User: Which surface of tRNA 2-thiouridine synthesizing protein A does this antibody Fv cover?

Target: MDETSVTEVDVRGLRCPLPALRTLKALRRAPAGGVLNVLADDPLARIDVPNAAREAGAELLAIRPEGAGLSFLIRSAGPNSDPRA

Starting design: VH: DVQLQESGPSLVKPSQTLSLTCSVTGDSITSDLWSWIRKFPGNRLEYMGYVSWGGGAYYNPSLKSRISITRDTSKNQYYLDLNSVTTEDTATYYCANLALDYWGQGTLVTVSA VL: DIVLTQSPATLSVTPGNSVSLSCRASQSISSYLHWYQQKSHESPRLLIKAASERVSGIPSRFSGSGSGTDFTLSINSVETEDFGMYFCQQVYTPNLTFGGGTKLEIK

Co-folded model of the target and the binder:
């Protein structure tokens, strides 16, 4: 984890697809190399949050238990790294 | 209130491609992930895959060589194409969102010579 | 692939009695398991999320338990409207595998 730049994104209480959409929005605003710590407790977050990282061209670093939910550590590729369809 | 409706042929010949459309109303398809599920005779359910709001897709590995799930955002529709069908592909096909809290009514597709 | 094995395949019960339905996963899926009910000529209905969280509007006679590989759906005092198919589904991986189902029928 980069000690100088970790942004917390708290999407606990939100349900699919909202955790992923909020994550995608945050990744597209983050500087390249910036790390998000995404906190989610929807059971489907294991599916939709990693999908948001792929959509952003970002790197999923880790998925860890966090309370009743999960913490996703994701490294941004930068503001203009939206993958093309 | 999101509504989903399957459409397409009810009879397909072996070796052909099964093509179905799901029409979505009440929400944009770019706002969710969208699934295809099928139910075989004998009540077994199979998750087939999804297309994401960005257009990428996930496919069940058992179908990966034969399946394509795509979308048309201008029509607010997404599609299933299943190639090289056999009689074992006879099933009721459902469209649904990823969370499976919105389902179509299902459409029976029979694969028969 | 994660395989979900449901047992029994068919469960005959007199209304008013209680039942338990089993779902076993081929590997640990933590608590990432959902339960669905499907009545004849209807689409499936989500009953229980994450092994034990009852969905809003589902009667309290339905409850879920378990984690890891062994999961149970319990129905206390079965009512006539409860007859139909019950499926478990893993939500641990994107292939979202269903179990083979248990048919709950009147004895």
């Amino acid at each position: 984890m980069d000690e100088t730049s970790v942004t917390e994104v708290d999407v606990r209480g939100l349900r699919c697809p909202l955790p992923a959409l909020r994550t995608l929005k945050a990744l597209r605003r983050a500087p390249a190399g910036g790390v998000l710590n995404v906190l989610a407790d929807d059971p489907l977050a294991r599916i939709d949050v990693p999908n948001a990282a792929r959509e952003a061209g970002a790197e999923l670093l880790a998925i860890r238990p966090e309370g009743a939910g999960l913490s996703f550590l994701i490294r941004s590729a930068g503001p203009n790294s939206d993958p093309r369809a | 209130d999101v509504q989903l409706q399957e459409s397409g042929p009810s009879l397909v010949k072996p070796s052909q491609t099964l093509s179905l459309t799901c029409s979505v109303t009440g929400d944009s398809i770019t706002s969710d992930l969208w699934s295809w599920i099928r139910k075989f005779p004998g009540n077994r359910l199979e998750y087939m895959g999804y297309v994401s709001w960005g257009g990428g897709a996930y496919y069940n590995p058992s179908l990966k060589s034969r399946i394509s799930i795509t979308r048309d955002t201008s029509k607010n529709q997404y599609y299933l194409d299943l190639n090289s069908v056999t009689t074992e592909d006879t099933a009721t096909y459902y469209c649904a969102n990823l969370a499976l809290d919105y389902w179509g009514q299902g459409t029976l597709v029979t694969v028969s010579a | 692939d994660i395989v979900l094995t449901q047992s029994p395949a068919t469960l005959s019960v007199t209304p008013g009695n209680s039942v338990s339905l089993s779902c076993r996963a081929s590997q640990s899926i933590s608590s990432y398991l959902h339960w669905y009910q499907q009545k004849s000529h209807e689409s499936p209905r989500l009953l229980i999320k994450a092994a034990s969280e009852r969905v809003s509007g589902i009667p309290s006679r339905f409850s879920g338990s378990g984690s890891g590989t062994d999961f149970t759906l319990s129905i206390n005092s079965v009512e006539t409207e409860d007859f139909g198919m019950y499926f478990c589904q893993q939500v641990y991986t994107p292939n979202l595998t269903f179990g083979g189902g248990t048919k709950l029928e009147i004895k």

Reply: It covers two helical stretches and their adjoining loops. The heavy chain mainly meets target Cys16 to Leu24 and Ile47 to Glu55, while the light chain lies over Pro43, Leu44, Arg46 and Ile47. Numbering is sequential along each chain, without an antibody scheme. All structures and binding effects here are computed predictions, not experimental findings.

User: In which direction does changing heavy-chain glycine 54 to lysine push binding?

Reply: Nowhere much; predicted binding stays put. This CDR-H2 residue keeps its backbone hydrogen bond to target Glu55, and adds another to Arg84 and a salt bridge with Asp82. It also brings positive charge near target Arg28, which may offset those gains. The starting design remains the baseline, the best so far on which each edit is made.

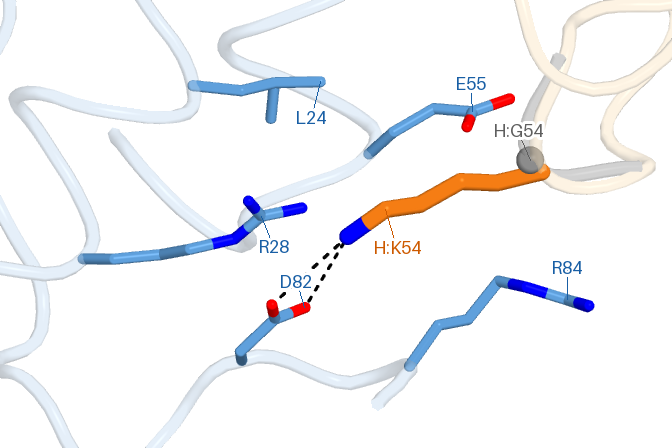
Heavy-chain glycine 54 (gray) to lysine (orange), with target Arg28, Glu55, Asp82 and Arg84 in blue. The close-ups each come from a single predicted structure, whose polar contacts are dashed; the description keeps to bonds found in a majority of the models.

User: Is heavy-chain aspartate 32 to isoleucine harmful or helpful?

Reply: Very harmful, the prediction suggests. The aspartate, in CDR-H1, rests against target Pro17. The variant cannot be placed reliably on the target, so its contacts offer no explanation. Aspartate stays.

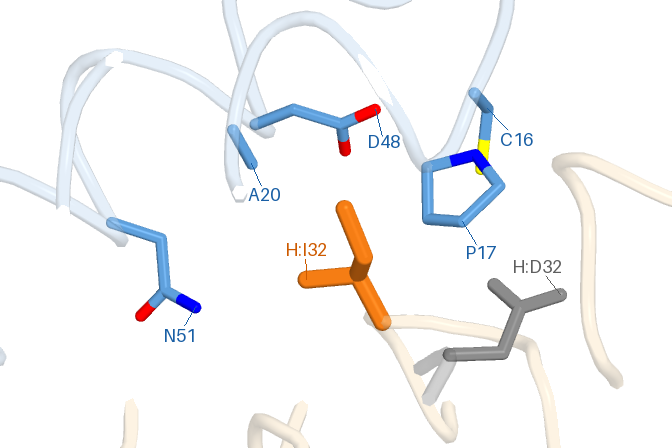
Heavy-chain aspartate 32 to isoleucine, with target Cys16, Pro17 and Ala20.

User: Suppose light-chain tyrosine 32 changes to tryptophan. What happens to binding?

Reply: Predicted binding decreases, so the baseline stands. Either ring at this CDR-L1 position lies against target Pro43 and Arg46. The larger one may fit less comfortably, but the contacts do not reveal the cause.

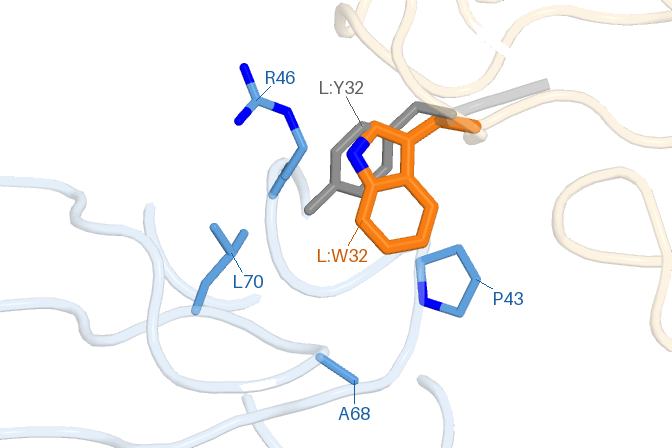
Light-chain tyrosine 32 to tryptophan, with target Pro43, Arg46 and Leu70.

User: Does heavy-chain tryptophan 53 to tyrosine strengthen binding?

Reply: Yes, it strengthens predicted binding and becomes the baseline. In CDR-H2, tryptophan nestles among target Ala20, Leu21, Leu24, Asn51, Ala52 and Glu55. Tyrosine keeps most of that packing and hydrogen bonds to Asn51 and the Ala52 backbone. A ring tipped with a hydroxyl seems to suit a site that is partly greasy and partly polar.

Nearby, heavy-chain Tyr50 gains packing against target Asn51, and heavy-chain Ser52 and Gly56 gain hydrogen bonds to target Asn51 and Glu55, respectively. Heavy-chain Leu98 loses touch with target Ile47.

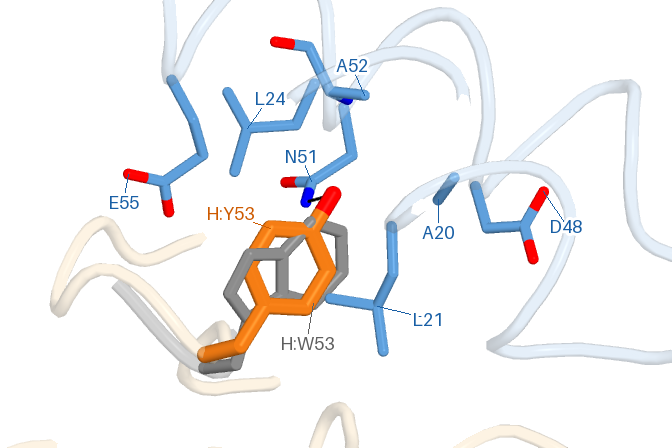
Heavy-chain tryptophan 53 to tyrosine, with target Ala20, Leu21, Leu24, Asn51, Ala52 and Glu55.

User: Which way does heavy-chain leucine 33 to lysine push binding?

Reply: Sharply downward in the model, so leucine stays. This CDR-H1 leucine touches target Asn51; lysine does too, and adds a salt bridge with Asp48. However, heavy-chain Tyr53 loses both its hydrogen bonds to the target, and heavy-chain Tyr50 stops packing against Asn51. The salt bridge probably cannot repay that disruption and the cost of stripping water from a charge.

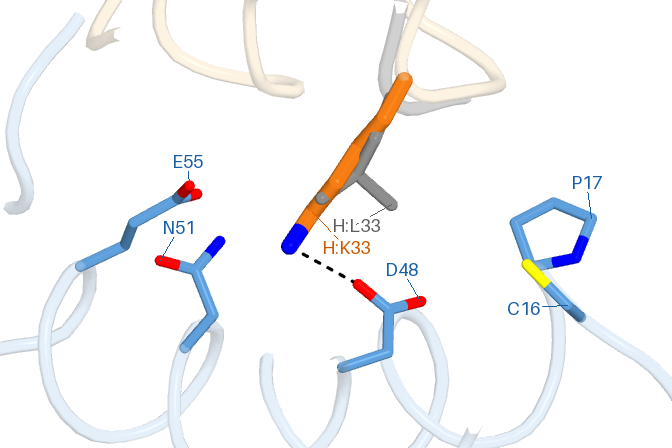
Heavy-chain leucine 33 to lysine, with target Asp48 and Asn51.

User: Does heavy-chain aspartate 32 to leucine hurt or help?

Reply: It is predicted to hurt badly and is dropped. As with isoleucine, there is no trustworthy arrangement to compare with aspartate's contact on target Pro17. Both hydrophobic replacements fare poorly, hinting that polarity or compactness matters here.

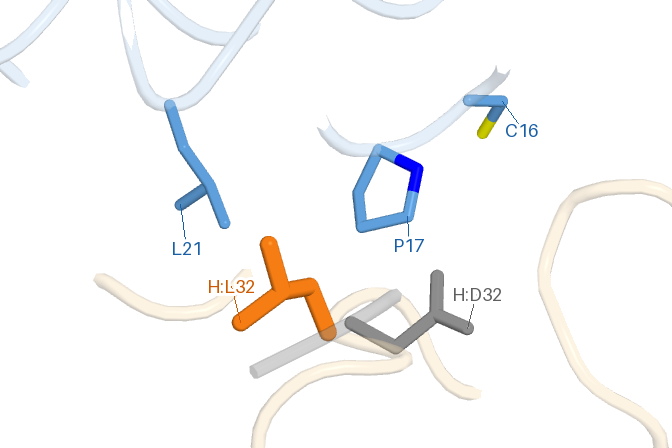
Heavy-chain aspartate 32 to leucine, overlaid on the baseline pose, with target Cys16, Pro17 and Leu21.

User: What happens to binding if light-chain leucine 96 changes to methionine?

Reply: Modelled binding stays about level, and leucine is kept. Both hydrophobic side chains reach target Ile47 from CDR-L3. Heavy-chain Leu98 regains contact with Ile47 while light-chain Tyr92 loses a hydrogen bond to target Arg46, possibly an even trade.

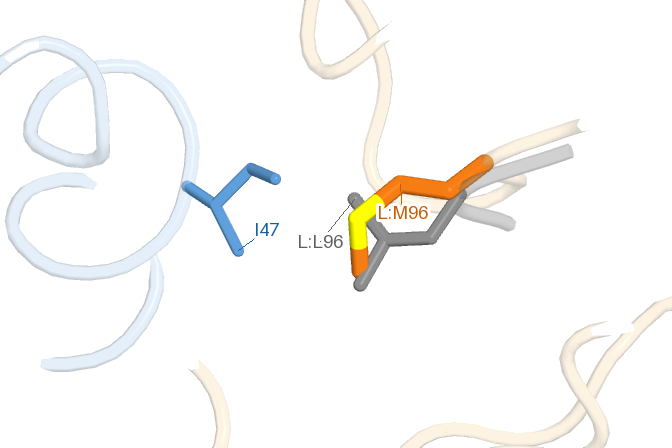
Light-chain leucine 96 to methionine, with target Ile47.

User: Does heavy-chain glycine 56 to glutamate make binding stronger?

Reply: No, computed binding gets much weaker, so glycine stays. Its backbone, in CDR-H2, hydrogen bonds to target Glu55. Glutamate might repel that acid or strain the loop, but the variant's placement is too uncertain to tell.

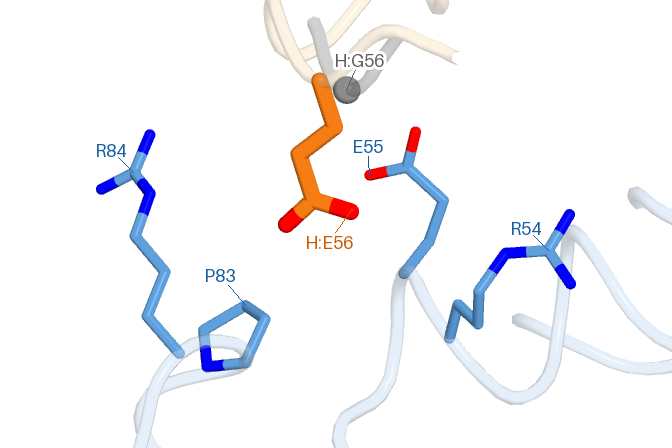
Heavy-chain glycine 56 to glutamate, overlaid on the baseline pose, with target Arg54, Glu55 and Arg84.

User: Where does light-chain tyrosine 32 to isoleucine send binding?

Reply: Far downward, by prediction. The baseline tyrosine spans target Pro43, Arg46 and Leu70, whereas isoleucine reaches only the first two. Since tryptophan also falls short, tyrosine's particular shape or hydroxyl may matter more than hydrophobic bulk. It is retained.

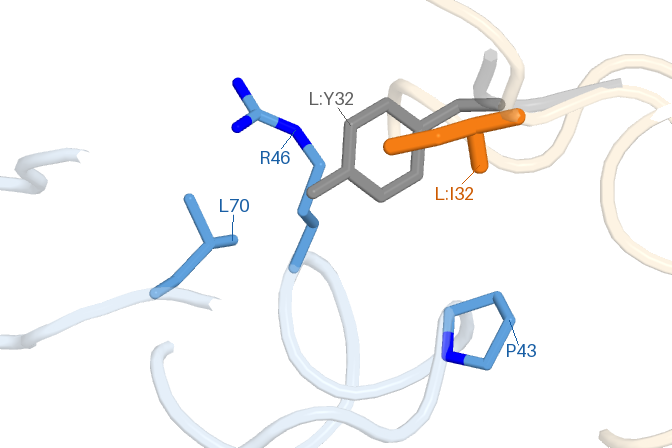
Light-chain tyrosine 32 to isoleucine, with target Pro43, Arg46 and Leu70.

User: Is heavy-chain tyrosine 53 to leucine harmful or helpful?

Reply: Harmful, according to the model, so tyrosine remains. Leucine still meets target Ala20 and Leu21 but gives up Leu24, Glu55 and both hydrogen bonds. Heavy-chain Leu33, Tyr50 and Ser52 also lose contacts with target Asn51. A regained backbone bond from heavy-chain Gly54 to target Glu55 apparently cannot compensate.

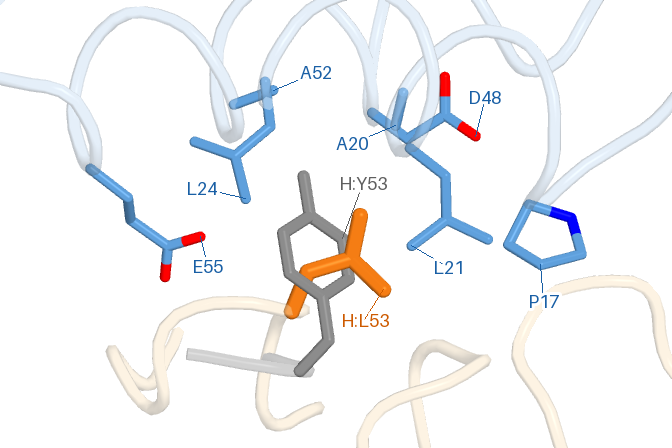
Heavy-chain tyrosine 53 to leucine, with target Ala20, Leu21, Leu24, Ala52 and Glu55.

User: Say heavy-chain leucine 33 changes to tyrosine. How does binding respond?

Reply: Predicted binding increases, making this the baseline. Where leucine leans only on target Asn51, tyrosine also covers Cys16, Pro17 and Asp48. It hydrogen bonds to Asn51 and to both the side chain and backbone of Asp48. Unlike lysine, it engages these polar groups without bringing a charge, which may explain the difference. The gain comes despite lost hydrogen bonds from heavy-chain Tyr53 to target Ala52 and from light-chain Tyr92 to target Arg46.

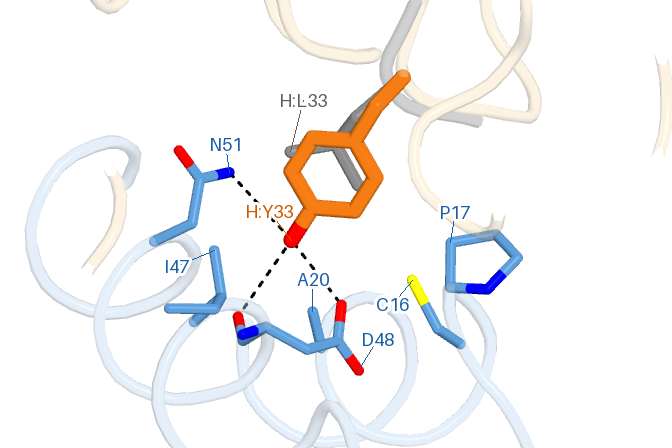
Heavy-chain leucine 33 to tyrosine, with target Cys16, Pro17, Asp48 and Asn51.

User: On this baseline, does light-chain leucine 96 to methionine strengthen binding?

Reply: No, expected binding again stays about the same. Methionine simply takes over leucine's contact with target Ile47, so the edit is not carried forward.

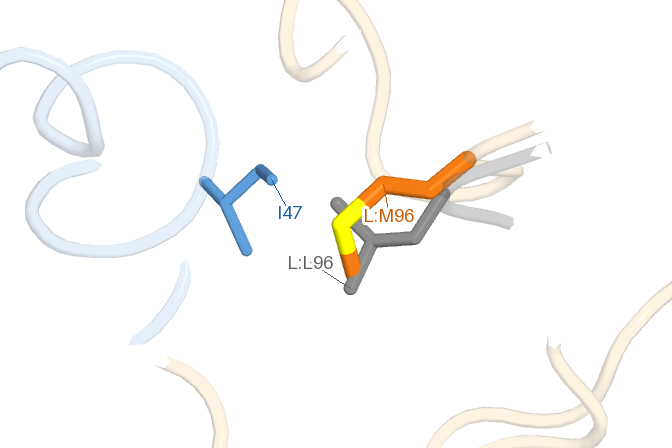
Light-chain leucine 96 to methionine on the updated baseline, with target Ile47.

User: In which direction does light-chain threonine 93 to asparagine move binding?

Reply: Neither way appreciably, in the prediction. This CDR-L3 threonine only grazes target Ile47, and asparagine merely brushes Arg46 and Ile47. The position seems too peripheral for this polar swap to matter, and threonine stays.

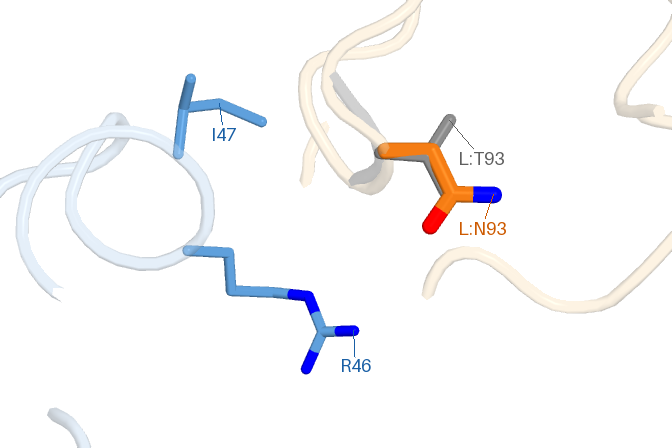
Light-chain threonine 93 to asparagine, with target Arg46 and Ile47.

User: Is heavy-chain serine 52 to histidine a help or a hindrance?

Reply: A hindrance to predicted binding, so serine is kept. From CDR-H2 it hydrogen bonds to target Asn51 and Glu55, whereas histidine only presses against Asn51. Heavy-chain Tyr50 and Tyr53 also lose their bonds to target Arg54 and Asn51, respectively. The ring probably crowds a network that a small hydroxyl fits.

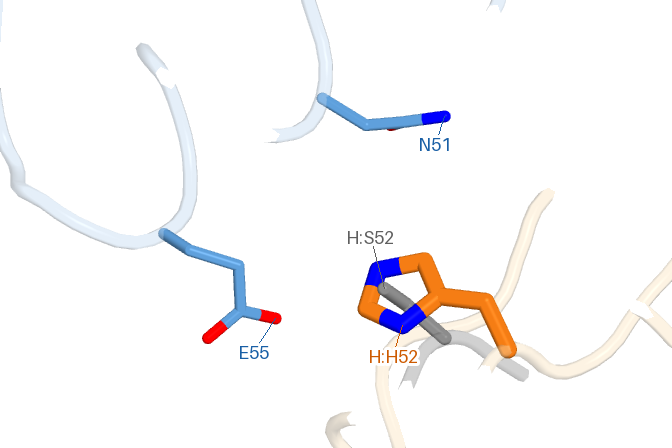
Heavy-chain serine 52 to histidine, with target Asn51 and Glu55.

User: What happens to binding with heavy-chain tyrosine 33 to valine?

Reply: Modelled binding decreases, and the baseline holds. Valine scarcely reaches target Asp48 and Asn51, giving up tyrosine's hydrogen bonds and its cover of Cys16 and Pro17. Heavy-chain Tyr53 switches its hydrogen bond from target Asn51 to Asp48, and heavy-chain Tyr50 loses its bond to target Arg54. Valine appears too short to bridge this site.

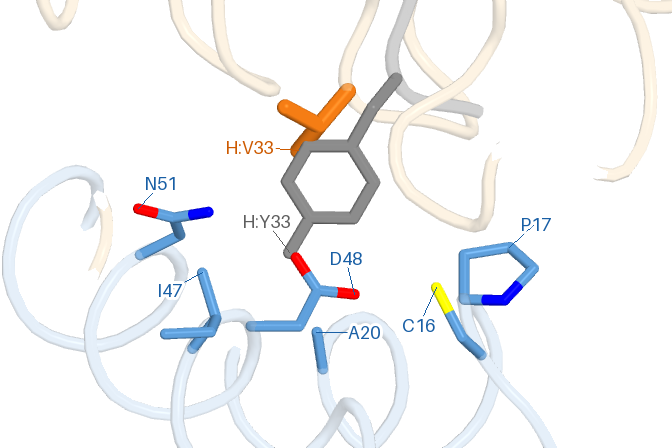
Heavy-chain tyrosine 33 to valine, with target Cys16, Pro17, Asp48 and Asn51.

User: Which design comes out best across these rounds?

Reply: The one carrying two heavy-chain edits, tryptophan 53 to tyrosine and leucine 33 to tyrosine. It is predicted to bind far better than the start, with a confidently modelled interface.

Final design: VH: DVQLQESGPSLVKPSQTLSLTCSVTGDSITSDYWSWIRKFPGNRLEYMGYVSYGGGAYYNPSLKSRISITRDTSKNQYYLDLNSVTTEDTATYYCANLALDYWGQGTLVTVSA VL: DIVLTQSPATLSVTPGNSVSLSCRASQSISSYLHWYQQKSHESPRLLIKAASERVSGIPSRFSGSGSGTDFTLSINSVETEDFGMYFCQQVYTPNLTFGGGTKLEIK

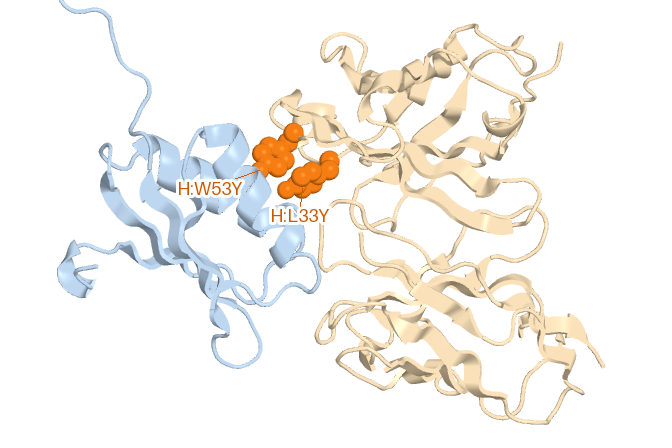
The final complex, with the target pale blue, the binder pale orange and the changed side chains as orange spheres.

User: So what does this target want from a binder?

Reply: The predictions favor uncharged hydrogen-bonding side chains around target Asp48, Asn51 and Glu55. On the heavy chain, that means tyrosines at 33 and 53, whose rings also cover the patch around target Pro17, supported by Tyr50 and a small Ser52. They favor keeping heavy-chain Asp32 and Gly56, though the reasons are less clear, and light-chain Tyr32 against target Pro43 and Arg46. Light-chain 96 accepts leucine or methionine beside target Ile47, while light-chain 93 and heavy-chain 54 tolerate the swaps tried.

On the heavy chain, the predictions argue against hydrophobic residues at 32, lysine or valine at 33, histidine at 52, leucine at 53 and glutamate at 56. At light-chain 32, they disfavor both a larger ring and a branched aliphatic side chain. Neither added salt bridge improves predicted binding; the gains come with rings that pack and hydrogen bond at once.